Biochemist: The target is the transcription elongation factor GreA/GreB C-terminal domain-containing protein from a Chloroflexota bacterium: MTTIVCDRDTVKVGSRVRVLFSDGEEEYTIVGVEDADAVSRRISMESPLAVALLGHGAGEQVKVRAPGGLRAVTILDIASIY

The starting nanobody, numbered sequentially like the target, is: QVQLVESGGGLVQPGGSLRLSCAASGFIGSLGAVAWFRQAPGKEREGVSWLDLIFGETTYVDSVKDRFTISRHNANNTVYLQMNMLKPEDTAIYYCAAQNQNIDDYDESSFAYWGQGTQVTVSS

Predicted complex (target, then binder):
Amino acid sequence: MTTIVCDRDTVKVGSRVRVLFSDGEEEYTIVGVEDADAVSRRISMESPLAVALLGHGAGEQVKVRAPGGLRAVTILDIASIY
Amino acid sequence: QVQLVESGGGLVQPGGSLRLSCAASGFIGSLGAVAWFRQAPGKEREGVSWLDLIFGETTYVDSVKDRFTISRHNANNTVYLQMNMLKPEDTAIYYCAAQNQNIDDYDESSFAYWGQGTQVTVSS
Repeated sequence: MTTIVCDRDTVKVGSRVRVLFSDGEEEYTIVGVEDADAVSRRISMESPLAVALLGHGAGEQVKVRAPGGLRAVTILDIASIY
Repeated sequence: QVQLVESGGGLVQPGGSLRLSCAASGFIGSLGAVAWFRQAPGKEREGVSWLDLIFGETTYVDSVKDRFTISRHNANNTVYLQMNMLKPEDTAIYYCAAQNQNIDDYDESSFAYWGQGTQVTVSS
């Protein structure tokens, strides 16, 4: 058990979030608009994926609008840099 | 703040191949998707292929499936459209377009950045 501040149980801007899609795991860092770089997995806080993830915790499944329709995304892990 | 420049167009015989390039510069990190559109003479511009940069997914209009491949080379910020088994009906001006990450559909009107186009001619 770590003794760090226990505010890392929900996704926030600055979170590194490991997620499960139907075709595998990916890890994203949620960042401000000015810091976004989709190909390096730094997604804007305004992106549909980030909006769907924000405020949710590990073990939760959320739905995100994607080119092929709504996609289920399961949050596996959330890392805080606090 | 994003600039897109297409290249690789030209004249090719039916059955031939061509690779189009779309080089992006400026604030490219904010992009969420890149697509190719085309406009044939006398026709409306239509979507051809889409690459979602967040999910890595690719989509194609039915008429080009199994003939065209969209891809990205991360090191040079370039999106490619490999066009194989070209037909006279593929003759068009091909445009590269991009949208910001806050967009959740692929409609043409959702693409904010456009290149000037590159001509592809498939002569029978």

Structural biologist: Every structure and binding outcome here is computed rather than measured.

Biochemist: The first design combines Gly29Asn, Ser30Trp and Asp52Ile. In CDR1, Gly29 makes backbone hydrogen bonds with the target's Asp37 and Ala38, and Ser30 grazes its Ala36. In CDR2, Asp52 rests against its Pro67. Which way does predicted binding move?

Structural biologist: Sharply downward, so the starting design remains the running best. No reliable pose emerges. Larger side chains may crowd the close backbone pairing, but the three effects can't be separated.

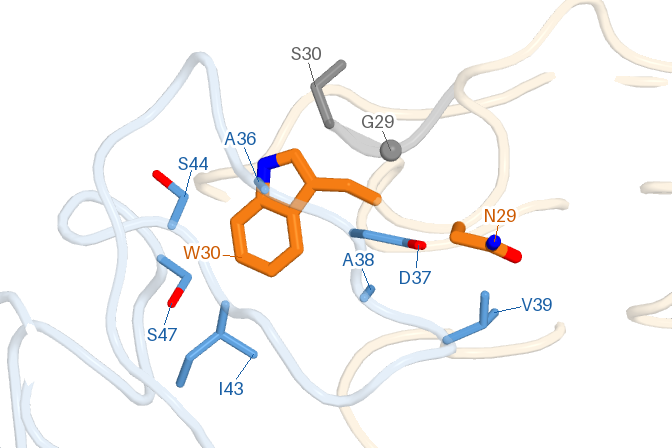
Ser30Trp and Gly29Asn laid onto the earlier pose near target Ala36, Asp37 and Ala38, with old side chains gray, new ones orange and target residues blue. Throughout, dashed lines are the polar contacts of just the one model drawn; the discussion ignores those that don't recur across predictions.

Biochemist: Phe55 in CDR2 sits against the target's Phe21, Leu49, Val64 and Ala66. True or false: with Phe55Met, the nanobody is no longer predicted to bind as well.

Structural biologist: False; predicted binding is far better, making this the running best. Met55 gives up Leu49 but adds packing and a backbone hydrogen bond with the target's Arg71. The binder's Trp50 and Thr59 also reach target Pro67. A flexible hydrophobic chain may let this version of the loop settle closer.

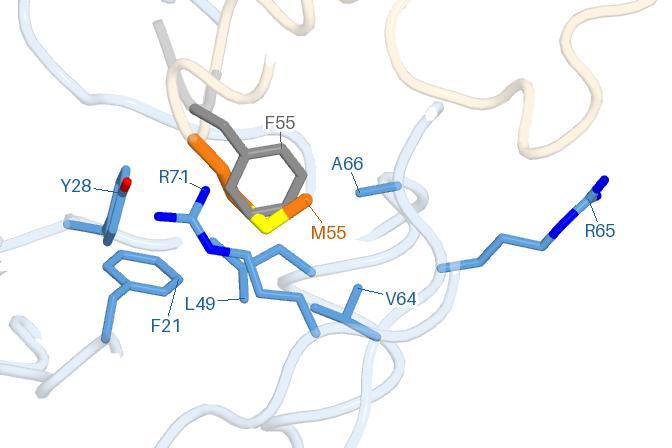
Phe55Met with target Phe21, Leu49, Val64, Ala66 and Arg71.

Biochemist: Tyr106 in CDR3 lies on the target's Ala66 and Pro67. In the model, does Tyr106Trp tighten or loosen the complex?

Structural biologist: Neither; the modelled complex is about as tight, and Tyr106 stays. The larger ring also reaches target Arg65, while the binder's Met55 loses Ala66. Either aromatic seems able to cover the proline.

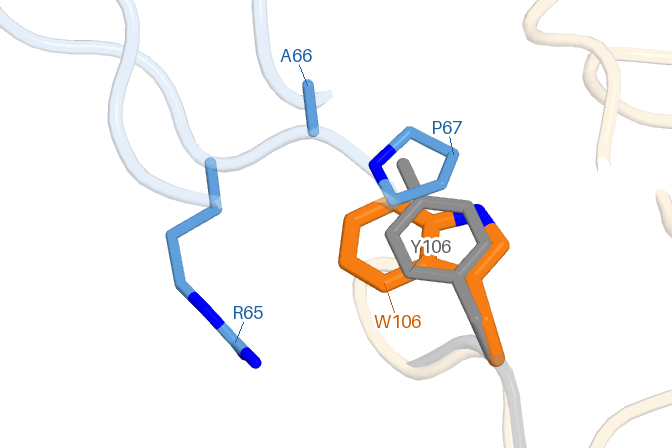
Tyr106Trp with target Arg65, Ala66 and Pro67.

Biochemist: Now take Gly56Arg, Gln101Met and Asn102Thr. Gly56 in CDR2 has no stable contact. In CDR3, Gln101 touches the target's Ser44 and hydrogen-bonds to its backbone, and Asn102 leans on its Glu46. Is predicted binding stronger or weaker?

Structural biologist: Stronger, and all three enter the running best. Arg56 forms a salt bridge with target Glu26, Met101 spreads across target Ala36, Ala38, Ile43, Ser44 and Ser47, and Thr102 keeps Glu46. The binder's Leu53 and Ile54 gain backbone hydrogen bonds with target Arg41. Both charge pairing and broader nonpolar packing could contribute.

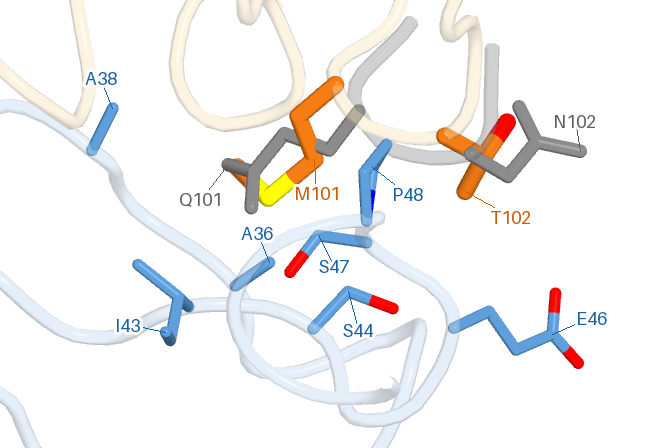
Gln101Met and Asn102Thr with target Ala36, Ala38, Ile43, Ser44, Glu46 and Ser47.

Biochemist: Met55 contacts the target's Phe21, Val64, Ala66 and Arg71, while Ile103 in CDR3 only brushes its Pro48. True or false: Met55Phe with Ile103Ser makes a weaker binder in the model.

Structural biologist: False, it becomes a stronger predicted binder and the running best. Phe55 trades Val64 for Leu49 and loses the hydrogen bond, and Ser103 skims Pro48 and Pro67. The binder's Arg56 now lies against target Arg41, and its Asp104 packs against target Arg65. Methionine was favored earlier, so either the altered surroundings suit phenylalanine or Ser103 supplies the gain.

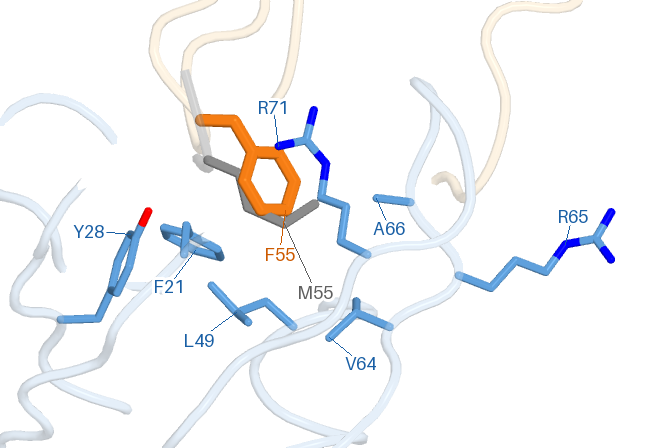
Met55Phe with target Phe21, Leu49, Val64, Ala66 and Arg71.

Biochemist: Asp52 now just grazes the target's Pro67, and Ser103 is lightly in touch with its Pro48 and Pro67. Would Asp52Glu with Ser103Asp help or hurt the predicted interaction?

Structural biologist: Hurt, badly in the model, so neither is kept. Glu52 actually packs more against Pro67, while Asp103 only brushes Pro48. Those contacts don't explain the drop. Extra negative charge near an acidic target might matter, as might the longer chain at 52.

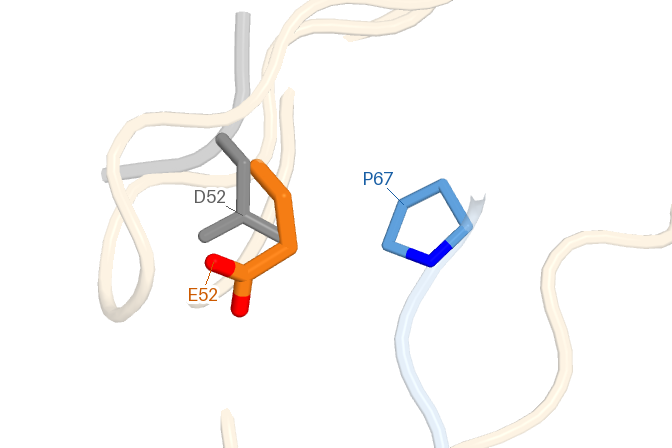
Asp52Glu with target Pro67.

Biochemist: Consider Ser30Thr, Asp52Val and Leu53Asp. Ser30 and Asp52 make glancing contact with the target's Ala36 and Pro67, respectively, and Leu53 has its backbone hydrogen bond with Arg41. In which direction does computed binding go?

Structural biologist: Steeply downward, and the running best stands. The complex has no trustworthy pose, so there are no contacts to interpret. Changing two neighboring CDR2 residues may disturb that loop, though no single replacement can be blamed.

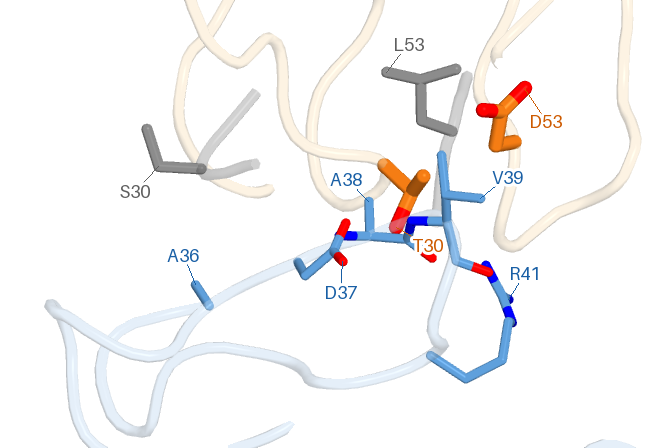
Ser30Thr and Leu53Asp laid onto the earlier pose near target Ala36, Val39 and Arg41.

Biochemist: Leu53 and Arg56 both contact the target's Arg41, and the binder's Glu57 makes a salt bridge with target Arg71 while sitting near Asp23. True or false: with Leu53Val, Arg56Gly and Glu57Ser, modelled binding falls short of the running best.

Structural biologist: True, it is predicted to bind far less well, and all three are dropped. Val53 touches target Ala38 and Val39, Gly56 makes no lasting contact, and Ser57 hydrogen-bonds to Arg71. The binder's Ile54 also loses its bond with Arg41. CDR2 probably suffers from releasing that residue and the salt bridge together.

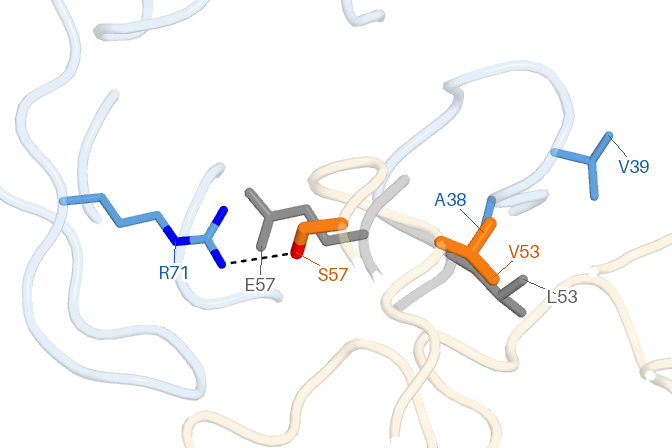
Glu57Ser and Leu53Val with target Ala38, Val39 and Arg71.

Biochemist: Leu31 in CDR1 hardly reaches the target's Ala38. Does Leu31Pro tighten or loosen the modelled complex?

Structural biologist: It loosens the modelled complex greatly, so Leu31 stays. Pro31 is just as peripheral, but the binder's Gly29 loses its backbone bond with Ala38, and its Ile54 no longer packs against target Tyr28. New hydrogen bonds from binder Ser30 to target Asp37 and Ala38 don't compensate. Proline's constrained backbone probably reshapes the loop.

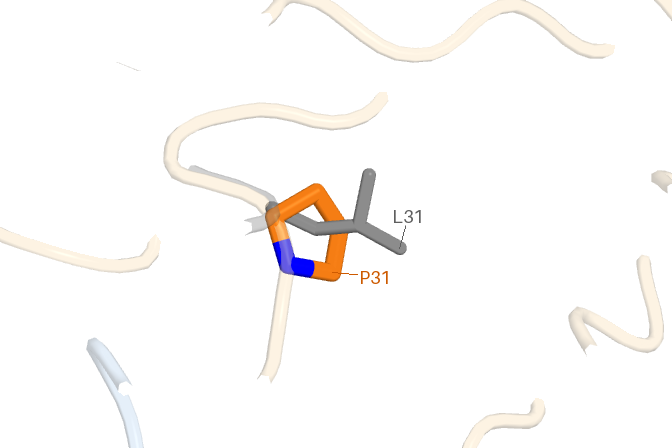
Leu31Pro, with no target residue near enough to draw.

Biochemist: What about Asp52Gly alone, given that Asp52 has only that faint contact with the target's Pro67? Stronger or weaker in the prediction?

Structural biologist: Much weaker, and it isn't kept. Gly52 has no persistent contact, binder Leu53 loses its bond with target Arg41, and binder Asp104 no longer packs against target Arg65. Every design replacing Asp52 has fared much worse, and this one isolates it. I infer that aspartate supports the shape of CDR2.

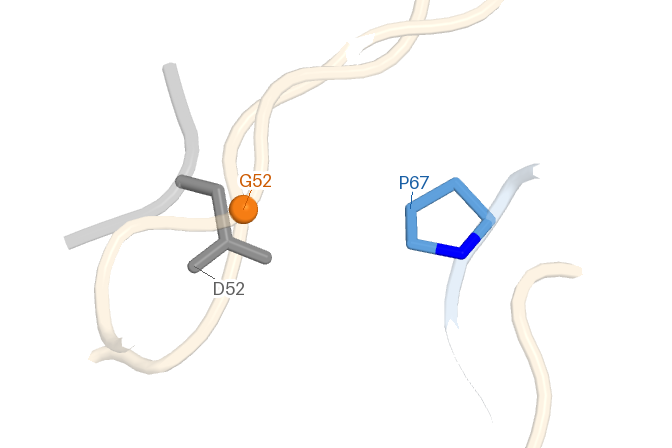
Asp52Gly with target Pro67.

Biochemist: Phe55 nestles against the target's Phe21, Leu49, Ala66 and Arg71, and Tyr106 covers its Pro67. True or false: Phe55Met with Tyr106Asp weakens predicted binding.

Structural biologist: True, it becomes far weaker in the model, and both are discarded. Met55 retains only Phe21 and Arg71. Asp106 still touches Pro67, but the binder's Asp104 loses its salt bridge with target Arg65. Since methionine served well before, I suspect the missing ring at 106, though the replacements aren't separated.

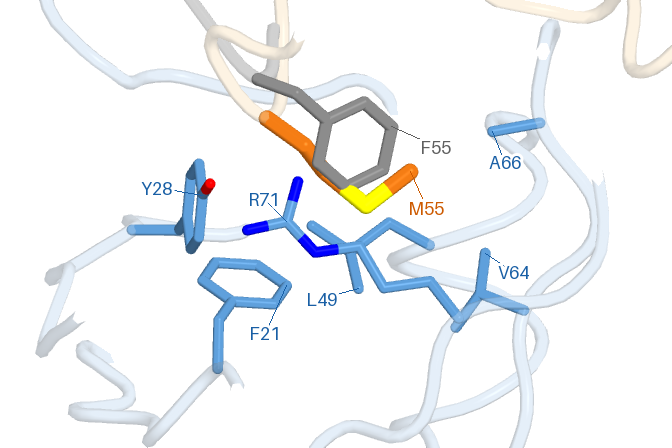
Phe55Met with target Phe21, Leu49, Ala66 and Arg71.

Biochemist: Arg56 lies against the target's Arg41 despite their like charges, and Tyr106 is still on its Pro67. Would Arg56Trp with Tyr106Ile help or hurt in the model?

Structural biologist: Hurt; predicted binding drops a long way, leaving the running best unchanged. Both new residues keep the same partners, yet the salt bridge from binder Asp104 to target Arg65 disappears again. An aromatic at 106 may help position CDR3, although Trp56 could share the blame.

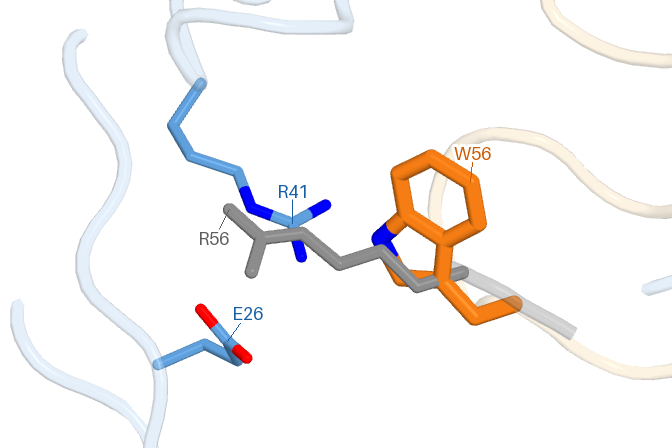
Arg56Trp with target Glu26 and Arg41.

Biochemist: Ile28 in CDR1 has no regular partner on the target. Which way does Ile28Thr move predicted binding?

Structural biologist: There is no real change, and Ile28 is retained. Thr28 finds no partner either, which probably explains why a more polar side chain is tolerated.

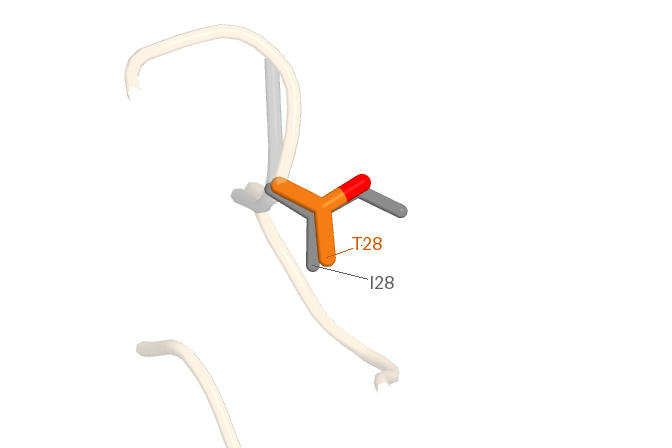
Ile28Thr, with no target residue within drawing range.

Biochemist: Take Arg56Gly by itself, removing the side chain that meets the target's Arg41. True or false: the nanobody is no longer predicted to match the running best.

Structural biologist: True, it binds less well in the model, so Arg56 stays. Gly56 offers no steady contact. Arginine's packing, or perhaps attraction to the target's nearby Glu26, seems to outweigh the repulsion. The loss is milder than when Leu53 and Glu57 change too, suggesting that at least one of those also matters.

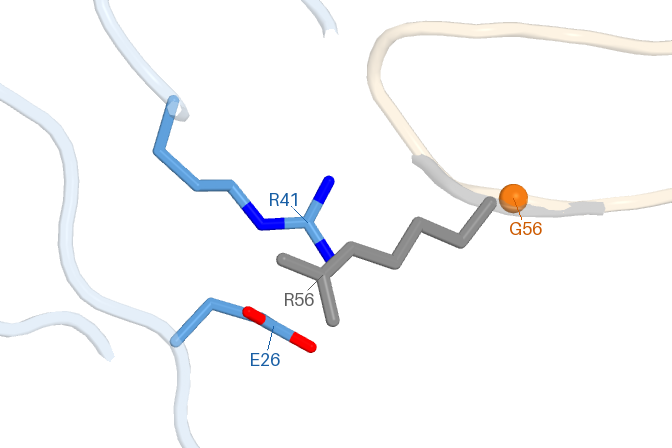
Arg56Gly with target Glu26 and Arg41.

Biochemist: Leu53 bonds through the backbone with the target's Arg41, and Thr102 rests on its Glu46. Does Leu53Ser with Thr102Asn tighten or loosen the computed complex?

Structural biologist: The computed complex loosens greatly, and neither carries forward. The pose shifts, with Ser53 out of contact and Asn102 on target Pro48. Binder Gly29 loses its backbone bond with target Ala38, and binder Ile54 loses those with target Tyr28 and Arg41. Asn102 was compatible with the earlier pose, so I suspect Leu53 helps hold CDR2 in place.

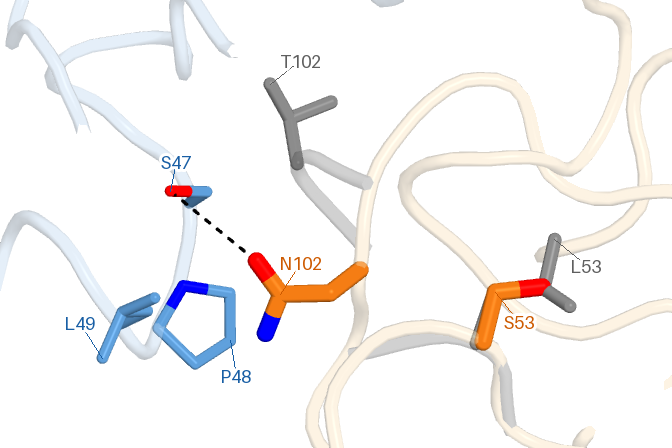
Thr102Asn and Leu53Ser, with the old binder laid onto the new pose, near target Ser47, Pro48 and Leu49.

Biochemist: Met101 spans the target's Ala36, Ala38, Ile43, Ser44 and Ser47. With Met101Tyr, is predicted binding stronger or weaker?

Structural biologist: Far weaker, so Met101 remains. Tyr101 hydrogen-bonds to Ser44 and touches Ser47, but abandons the three nonpolar partners. The binder also loses the bond from Gly29 to target Ala38, and packing from Ile54 and Thr102 to target Tyr28 and Glu46. A rigid ring probably cannot fit where methionine bends.

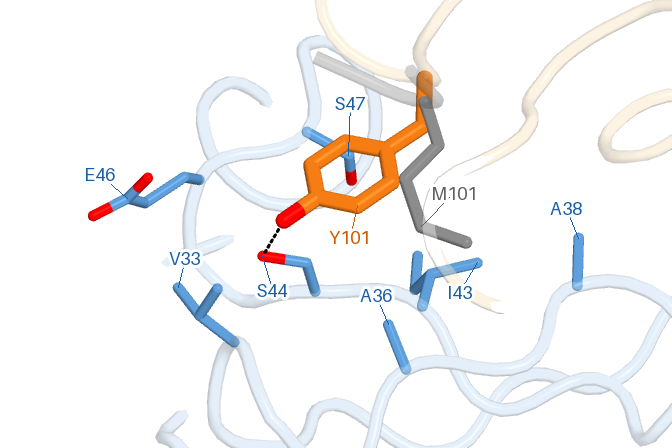
Met101Tyr with target Ala36, Ala38, Ile43, Ser44 and Ser47.

Biochemist: Phe27 in CDR1 skims the target's Glu34, Glu57 pairs with its Arg71 near Asp23, and Tyr106 lies on its Pro67. True or false: Phe27Gln, Glu57Gln and Tyr106Phe together make a weaker predicted binder.

Structural biologist: False; predicted binding barely shifts, and the running best holds. Gln27 has no stable contact, Gln57 hydrogen-bonds to both Asp23 and Arg71, and Phe106 keeps Pro67. Two hydrogen bonds and less repulsion may offset the lost salt bridge, and the hydroxyl at 106 looks dispensable.

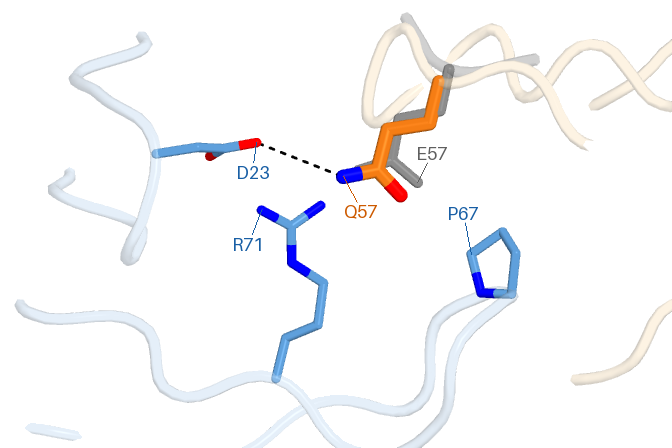
Glu57Gln with target Asp23, Pro67 and Arg71.

Biochemist: Which design is best overall?

Structural biologist: The one carrying Gly56Arg, Gln101Met, Asn102Thr and Ile103Ser, with Phe55 restored. It has a confidently modelled interface and is predicted to bind far better than the start: QVQLVESGGGLVQPGGSLRLSCAASGFIGSLGAVAWFRQAPGKEREGVSWLDLIFRETTYVDSVKDRFTISRHNANNTVYLQMNMLKPEDTAIYYCAAQNMTSDDYDESSFAYWGQGTQVTVSS

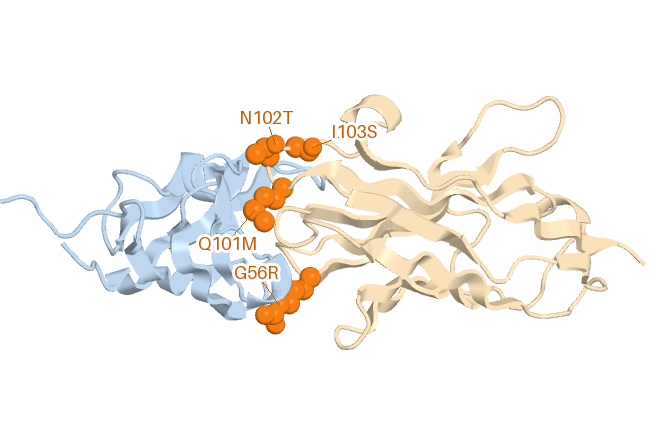
The whole final complex, with the target pale blue, the binder pale orange and side chains that differ from the start as orange spheres.

Biochemist: What does this target want from a binder?

Structural biologist: The predictions favor backbone hydrogen bonds from binder Gly29 to target Ala38, and from binder Leu53 and Ile54 to target Arg41, with Ile54 also holding Tyr28. They favor phenylalanine or methionine at 55, depending on context, against the patch around target Phe21. In CDR3, they favor flexible, nonpolar Met101 against target Ala38 and Ile43, Thr102 on Glu46, Asp104 paired with Arg65, and an aromatic at 106 over Pro67. Arginine is preferred to glycine at 56, while glutamate or glutamine at 57 can engage target Arg71.

The modelled results argue against proline at 31, tyrosine at 101 and replacing Asp52, which matters despite its slight contact. Replacing Leu53 or removing the ring at 106 also looks risky, though that evidence comes only from combined replacements.